User: The target is an esterase, with this sequence: MCTTLIVPGLNGSDEGHWQRHWLLDDPQARLVDQDNWQCPVLEDWIDRLESALSAVESAYIVAHSLGCPLVANMASRASAAKIRGALLVAPAHLDRVEAMHPCIVRFGAFPQQPLAFPSLVVGSMNDPYMDPEELAQTATSWGSDLVNLGSVGHINIAAGFGRWPQGYALFDRLKSTAEKTATGSRLHGLPRIHGAHLQSDASVL

The starting antibody Fv, with its heavy chain (HC) and light chain (LC) each numbered sequentially, is: VH: EVQLVESGGGLVQPGGSLRLSCAASGFTFSKYFMSWVRQAPGKGLEWVSLIVGEDDETYYADSVKGRFTISRDNSKNTLYLQMNSLRAEDTAVYYCARLPNGDIPVGFDVWGQGTLVTVSS VL: DIQMTQSPSSLSASVGDRVTITCQASQDIIYPFNWYQQKPGKAPKLLIYDASTLHTGVPSRFSGSGSGTDFTFTISSLQPEDIATYYCQQLYKGQFTFGQGTKVEIK

The predicted pose of the binder on its target:
């Protein structure tokens, strides 16, 4: 059984949030904890995610909101090789976080490079942190599959997302895709970018 | 039973200083952002300052930057505003206000009743 | 800085009338947009946040709408206890800006 890392956004996903229910429901789930949830600094958040990855051989990631660009910033880092796949729920565009959040969120530019691992972006038509054009561009830039749930806001408690069984089904789809990618592209040496290709090989057999 | 109570207002000469306090009760003080908002007599609301986050980052309106300092003591559930180099245009009722910290932006949901500062020679 | 212009600056209406207040921002900064009520001699009270969401305990006769630079606040049936000054307010990058206020009176 592979570890699942739960990566919250701003404020750490309070009690009642679907990520908190996920931690209760899945014995393989582990929270990636942060010292400052309210005025985050990218380098500090990266350090905690890398520390969590160092404690395992590999992991799946389930991220929400600001946690999504955190995970995307992993694309250029060696530790990304440990990421088997990422479910990226309601990614928050950093320009919108900066416009709306009272304190400065020190995350730099919104990451727009392809991810090193299979990924599924789950989005909303009316998310105040990501409009539909931004969402489509983000999924394309990251090389992610995209599912749009319609008018479901920021996919948080305020939007009615407490325990979220549909999220577990979406995660199963991601894992299935990641397993196919891993077996289908055993021309290895790529960090968990394993999306590529190659072509061959005994590992698929 | 959520309450904010300001104190420390009064009469002061131009160039003088005052420190305002805001006592908070009925909620977990350190989990909220805190702000000062002022209202000159017969005038509208003007935002003054904000303190946010676990590290107490501070923000100021341009009209007070460099002269006012917001701070808080989470162990005493108290917000402060140190006002230096006071000017006549700083004359106002000063409100303490609470800003919820969440994924969805919310406005100032709880206000104190205010404390009057009068800057007059 | 963002400037917020409310219209009208004051109005008088009868009990039961529909009252509309508008607020125009000098720039389209999108989010968040709030409305406050201040009764004479009292502290302000949050009524509406994020343009259209009623704060807990606010009567349903109050509503808000709008986007971009143009926002509207409506009282569907004015009541005697609605005598107050109403303020719009916007947050952008840690800065808050209030409109100048609209005083509402009963005829």
């Amino acid at each position: 059984m592979c570890t699942t890392l739960i990566v919250p956004g701003l404020n750490g996903s309070d009690e009642g949030h679907w990520q908190r229910h996920w931690l209760l429901d899945d014995p393989q789930a582990r929270l990636v904890d942060q010292d400052n949830w309210q005025c985050p600094v990218l380098e500090d958040w990266i350090d905690r995610l890398e520390s969590a990855l160092s404690a395992v051989e590999s992991a799946y990631i389930v991220a929400h909101s600001l946690g999504c660009p955190l995970v995307a910033n992993m694309a250029s880092r060696a530790s990304a090789a440990k990421i088997r796949g990422a479910l990226l729920v309601a990614p928050a565009h950093l320009d919108r976080v900066e416009a709306m959040h009272p304190c400065i969120v020190r995350f730099g530019a919104f990451p727009q490079q392809p991810l090193a691992f299979p990924s599924l972006v789950v989005g909303s038509m009316n998310d105040p942190y990501m409009d539909p054009e931004e969402l489509a561009q983000t999924a394309t830039s990251w090389g992610s599959d995209l599912v749009n749930l319609g008018s479901v806001g920021h996919i948080n408690i305020a939007a009615g997302f407490g325990r979220w069984p549909q999220g577990y089904a979406l995660f199963d789809r991601l894992k299935s895709t990641a397993e196919k990618t891993a077996t289908g592209s055993r021309l290895h040496g790529l960090p968990r970018i394993h999306g590529a290709h190659l072509q061959s090989d005994a590992s698929v057999l | 039973e959520v309450q904010l109570v300001e104190s420390g207002g009064g009469l002061v000469q131009p160039g003088g200083s005052l420190r305002l306090s805001c006592a908070a009760s009925g909620f977990t003080f350190s989990k909220y952002f805190m702000s000062w908002v002022r209202q000159a007599p017969g005038k509208g609301l003007e935002w003054v300052s904000l303190i946010v986050g676990e590290d107490d980052e501070t923000y100021y309106a341009d009209s007070v930057k460099g002269r006012f300092t917001i701070s808080r003591d989470n162990s005493k559930n108290t917000l402060y505003l140190q006002m230096n180099s006071l000017r006549a245009e700083d004359t106002a009722v000063y409100y303490c206000a609470r800003l919820p910290n969440g994924d969805i932006p919310v406005g100032f949901d709880v206000w104190g009743q205010g404390t009057l500062v009068t800057v007059s020679s | 800085d963002i400037q917020m212009t409310q219209s009208p600056s004051s109005l008088s209406a009868s009990v039961g009338d529909r009252v509309t207040i508008t607020c125009q921002a000098s720039q389209d900064i999108i989010y968040p947009f709030n409305w406050y009520q201040q009764k004479p001699g009292k502290a302000p009270k949050l009524l509406i946040y994020d343009a259209s969401t009623l704060h807990t305990g606010v009567p349903s006769r109050f509503s808000g709408s709008g986007s971009g630079t143009d926002f509207t606040f409506t009282i569907s049936s004015l009541q005697p206890e609605d005598i107050a000054t109403y303020y719009c307010q916007q947050l952008y990058k840690g800065q808050f800006t209030f409109g100048q206020g609209t005083k509402v009176e009963i005829k």

Expert: All structures and mutation effects discussed here are computed predictions, not measurements.

User: HC Ile104 only grazes target Pro128. What is the net effect on binding of mutating HC isoleucine 104 to methionine?

Expert: A large predicted loss, so the starting design remains the parent sequence. The variant cannot be placed reliably on the target, leaving no contacts to explain the drop. Isoleucine's branched shape may help organize CDR-H3.

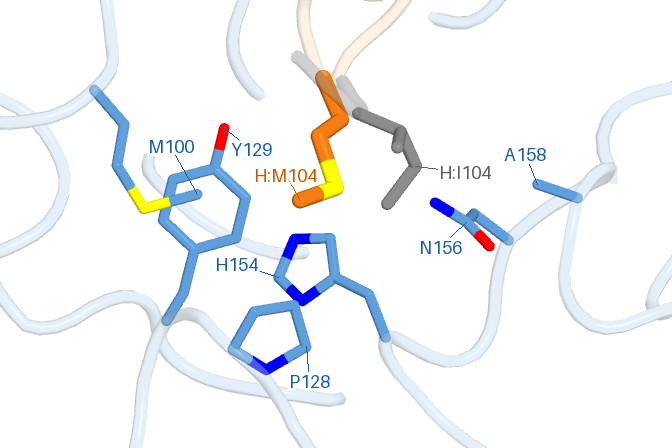
HC isoleucine 104 (gray) to methionine (orange), with target residues in blue, including Pro128, Tyr129 and His154. Throughout, dashed lines are the polar contacts of just the one model drawn; only those that persist from model to model count as bonds in the text.

User: LC Gly94, in CDR-L3, brushes target His101 and Pro102. Is the glycine 94 to arginine variant predicted to be the better binder?

Expert: Yes, predicted far better, and it becomes the parent sequence. Arginine forms a salt bridge with target Glu98, hydrogen-bonds to its backbone, and lies against target Pro102, Cys103 and Ile104. Its long stem probably covers nonpolar surface that glycine leaves open, while its positive tip complements the acid.

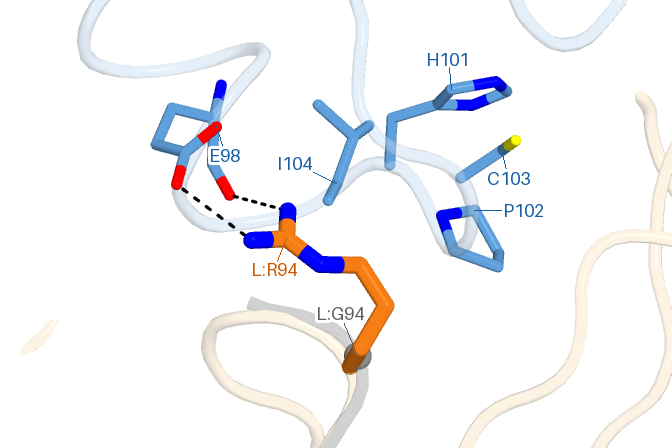
LC glycine 94 to arginine, with target Glu98, Pro102, Cys103 and Ile104.

User: LC Ser52, in CDR-L2, has no consistent target contact. What is the binding consequence of serine 52 to threonine?

Expert: None, as predicted. Threonine finds no lasting partner either, probably because this position is too far from the target. Serine stays.

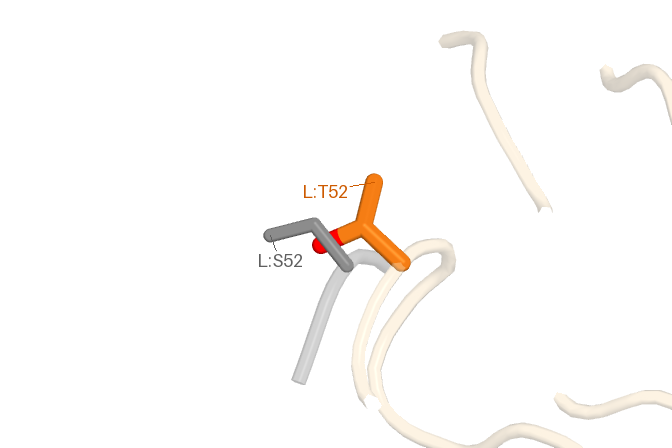
LC serine 52 to threonine, with no target residue near enough to show.

User: HC Leu99, in CDR-H3, rests on target Pro102. Say whether leucine 99 to valine raises binding.

Expert: It doesn't; it lowers predicted binding, so leucine stays. Valine, one carbon shorter, seems unable to reach the proline. Hydrogen bonds from HC Asp55 and Tyr59 to the target also disappear, suggesting that the loosening spreads.

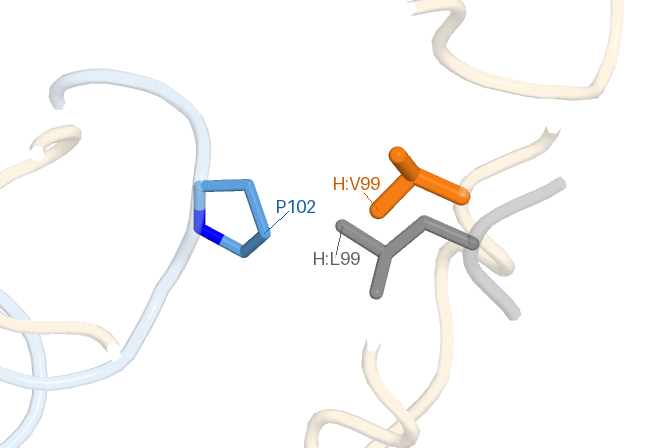
HC leucine 99 to valine, with target Pro102.

User: HC Asp55 hydrogen-bonds to target Asn36, HC Pro105 sits against target Met100 and Tyr129, and LC Phe96 makes no stable contact. Do HC aspartate 55 to threonine, HC proline 105 to threonine and LC phenylalanine 96 to tryptophan together leave the target bound more firmly?

Expert: Yes, more firmly in the prediction, and all three enter the parent sequence. HC Thr105, in CDR-H3, hydrogen-bonds to the backbone of target Met100 and meets target Pro102. HC Thr55 gives up the hydrogen bond and just skims target Asn36, while LC Trp96 lightly touches target Pro102. Threonine can donate hydrogen bonds where proline cannot, which may help, but no single mutation can take the credit.

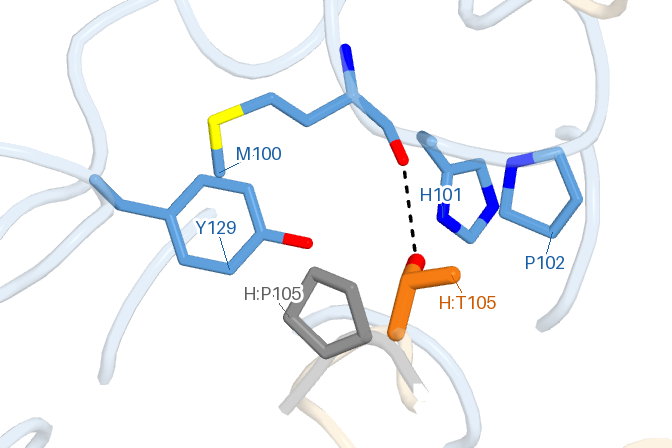
HC proline 105 to threonine, with target Met100, His101, Pro102 and Tyr129.

User: HC Val52, in CDR-H2, contacts target Gln38, Cys39 and Cys103. True or false: valine 52 to serine would boost affinity.

Expert: True, predicted affinity goes up, and serine joins the parent sequence. It only brushes target Gln38 and Cys39, but HC Phe33 now reaches target Cys39, and HC Thr55 settles against target Asn36. A smaller, polar residue may let its neighbors fit more closely.

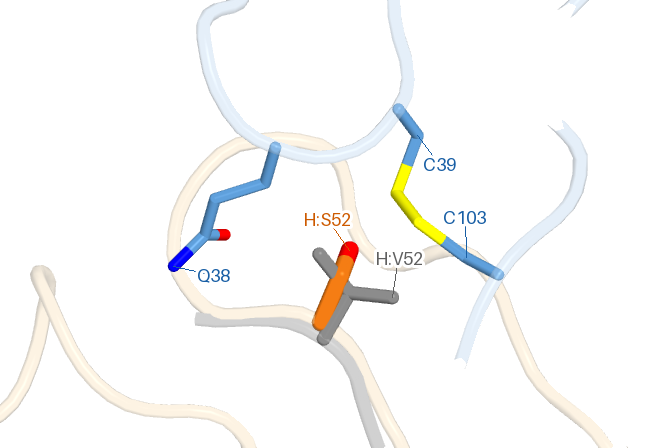
HC valine 52 to serine, with target Gln38, Cys39 and Cys103.

User: HC Tyr59, in CDR-H2, lies against target Cys103 and Ile104 and hydrogen-bonds to the latter's backbone. What is the net effect of tyrosine 59 to histidine?

Expert: No net effect is predicted, so tyrosine stays. Histidine's ring keeps both packing partners but loses the hydrogen bond. HC Glu57 now bonds to that backbone instead, which may compensate.

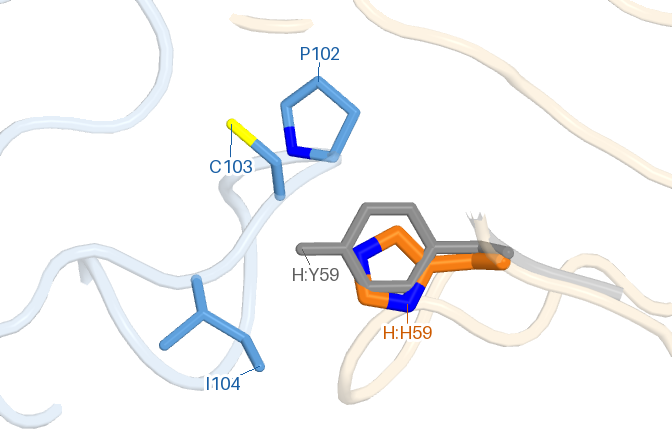
HC tyrosine 59 to histidine, with target Pro102, Cys103 and Ile104.

User: The HC Lys31 backbone hydrogen-bonds to target Gln38, HC Thr55 touches target Asn36, and LC Arg94 engages target Glu98 and Pro102 through Ile104. Is a variant combining HC lysine 31 to asparagine, HC threonine 55 to serine and LC arginine 94 to alanine predicted to bind better?

Expert: No, predicted far worse, and none is kept. No dependable binding arrangement emerges. Losing arginine's charge and reach is a plausible cause, given its earlier benefit, but the two HC mutations may contribute.

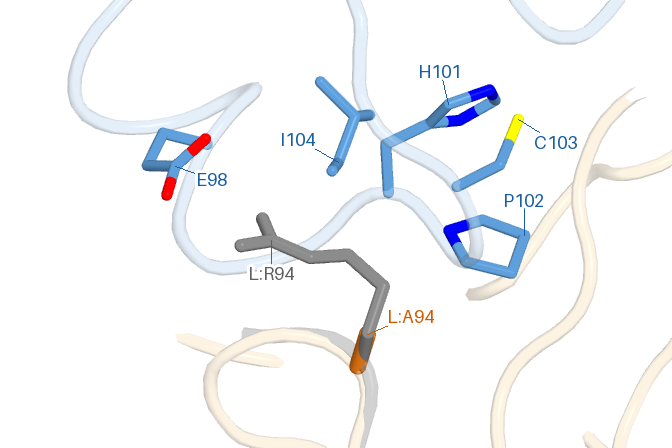
LC arginine 94 to alanine, laid onto the parent sequence's pose, with target Glu98, Pro102, Cys103 and Ile104.

User: LC Ile30, in CDR-L1, leans on target Arg96. What is the binding consequence of isoleucine 30 to alanine?

Expert: None, by prediction. Alanine only grazes target Arg96 and Met100, so the fuller contact apparently adds little. The parent sequence keeps isoleucine.

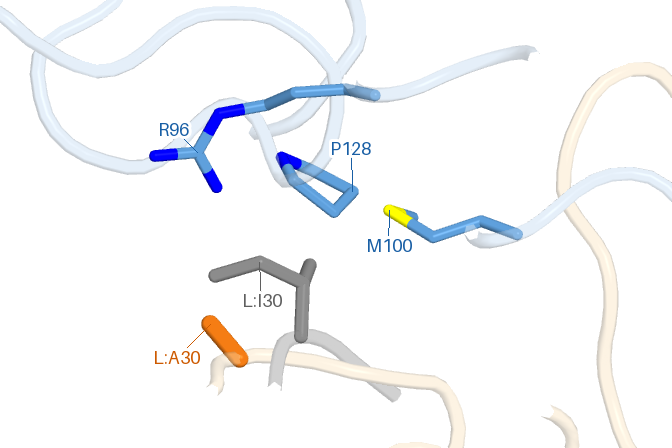
LC isoleucine 30 to alanine, with target Arg96, Met100 and Pro128.

User: LC Leu91, in CDR-L3, skims target Ala99 through Pro102. Say whether leucine 91 to isoleucine raises binding.

Expert: It doesn't; predicted binding is flat, and leucine stays. Isoleucine rests against target Met100, perhaps an even trade of several faint contacts for a closer one.

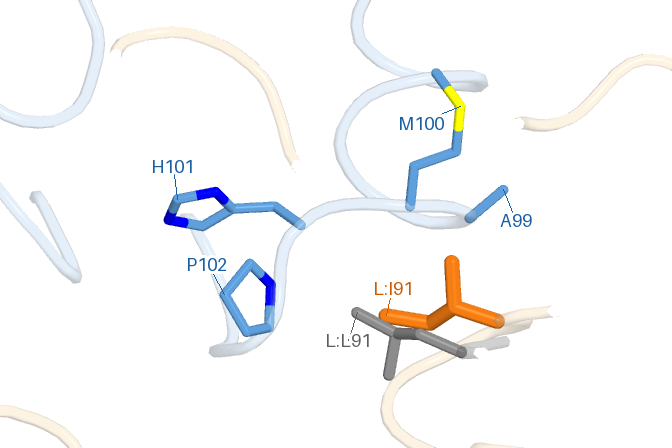
LC leucine 91 to isoleucine, with target Ala99, Met100, His101 and Pro102.

User: HC Phe33, in CDR-H1, spans target Gln38, Cys39, Pro102 and Cys103. Does phenylalanine 33 to leucine leave the target bound more firmly?

Expert: No, less firmly as modelled, so phenylalanine stays. Leucine retains target Gln38 and Pro102 but loses both cysteines. A broad, flat ring probably bridges these two target loops better.

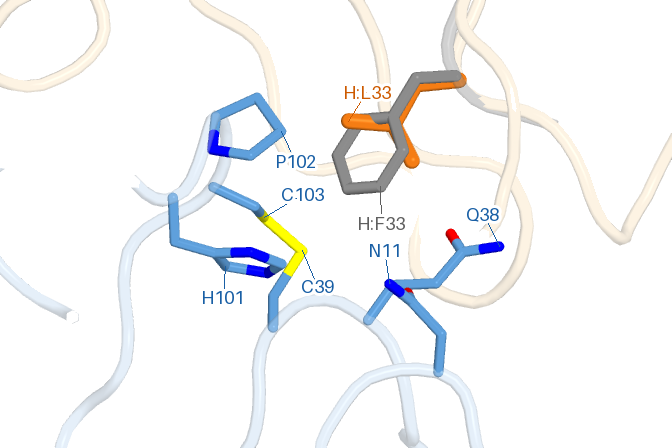
HC phenylalanine 33 to leucine, with target Gln38, Cys39, Pro102 and Cys103.

User: HC Asn101, in CDR-H3, makes faint contact with target Asn11 and Asp14. True or false: asparagine 101 to aspartate would boost affinity.

Expert: False; predicted affinity stays level, and asparagine remains. The new negative charge sits near target Asp14 without an evident penalty, possibly because water screens the repulsion.

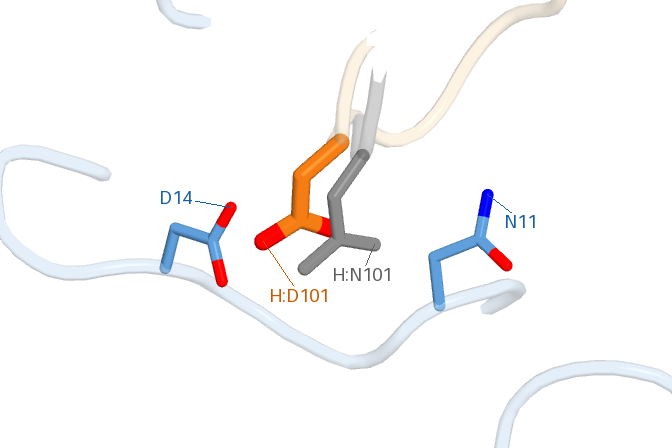
HC asparagine 101 to aspartate, with target Asn11 and Asp14.

User: LC Pro32, in CDR-L1, sits against target Met100. What is the net effect of proline 32 to isoleucine?

Expert: No net effect is expected, so proline stays. Isoleucine meets the same methionine, suggesting that either nonpolar side chain serves. LC Tyr31 and Lys93 pick up contacts with target Arg96 and Glu98, respectively, with no apparent benefit.

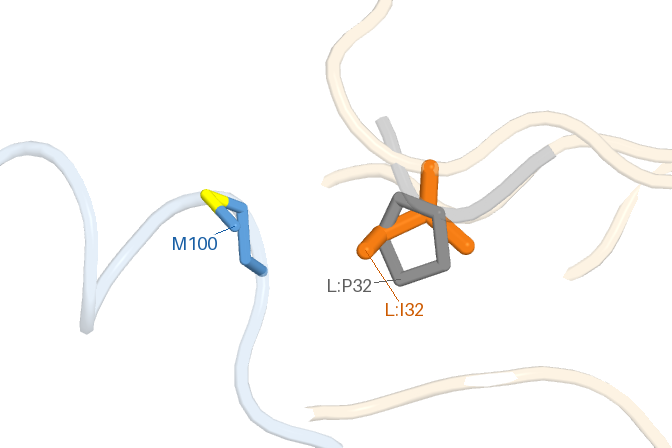
LC proline 32 to isoleucine, with target Met100.

User: HC Tyr59 still contacts target Cys103 and Ile104, with its hydrogen bond intact. Is the tyrosine 59 to tryptophan variant predicted to be the better binder?

Expert: No, predicted far worse, so tyrosine stays. Tryptophan retains only target Cys103. HC Phe33 also loses target Cys39, and LC Arg94 loses both target Cys103 and its hydrogen bond to the target Glu98 backbone. Since histidine is tolerated here, the likely problem is a bulky double ring disturbing the surrounding fit.

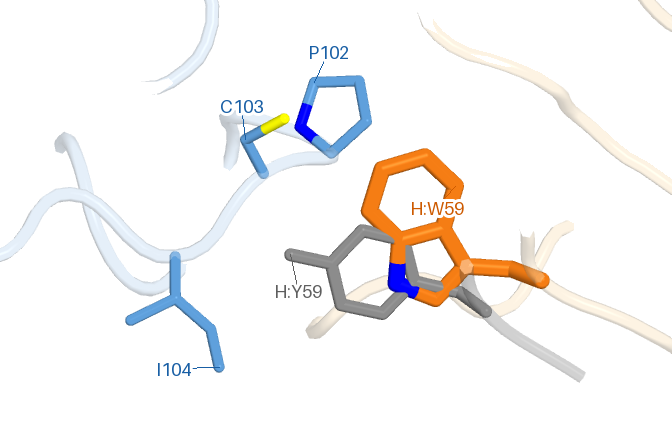
HC tyrosine 59 to tryptophan, with target Pro102, Cys103 and Ile104.

User: Which design is best overall?

Expert: The one carrying HC Ser52, Thr55 and Thr105 with LC Arg94 and Trp96. It has a confidently modelled interface and is predicted to bind far better than the start.

Its sequence is: VH: EVQLVESGGGLVQPGGSLRLSCAASGFTFSKYFMSWVRQAPGKGLEWVSLISGETDETYYADSVKGRFTISRDNSKNTLYLQMNSLRAEDTAVYYCARLPNGDITVGFDVWGQGTLVTVSS VL: DIQMTQSPSSLSASVGDRVTITCQASQDIIYPFNWYQQKPGKAPKLLIYDASTLHTGVPSRFSGSGSGTDFTFTISSLQPEDIATYYCQQLYKRQWTFGQGTKVEIK

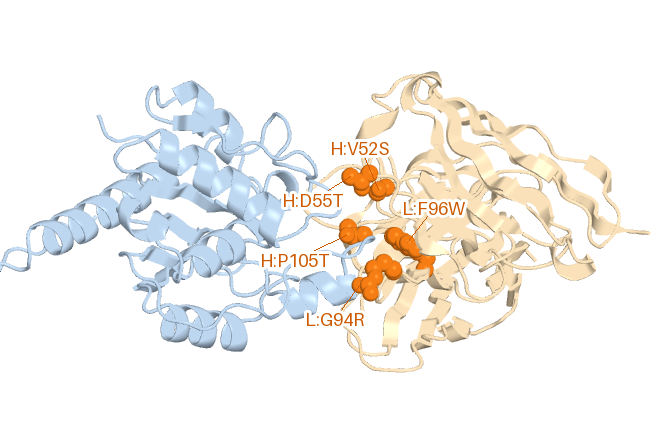
The final complex, with the target pale blue, the binder pale orange and side chains that differ from the start as orange spheres.

User: What does this target want from a binder?

Expert: The predictions favor covering the target's Pro102 to Ile104 loop and the neighboring Gln38 and Cys39. The clearest preferences are arginine at LC 94, combining packing with a salt bridge to target Glu98; an aromatic ring at HC 33; leucine's reach at HC 99; a single ring, tyrosine or histidine, at HC 59; and a small serine at HC 52. They also favor keeping HC Ile104, which ends up against target Tyr129 and His154. HC Thr55, HC Thr105 and LC Trp96 are supported only as a set.

The predictions argue against methionine at HC 104, tryptophan at HC 59, and smaller side chains at HC 33, HC 99 or LC 94. The mutations tried at HC 101 and LC 30, 32, 52 and 91 make little predicted difference.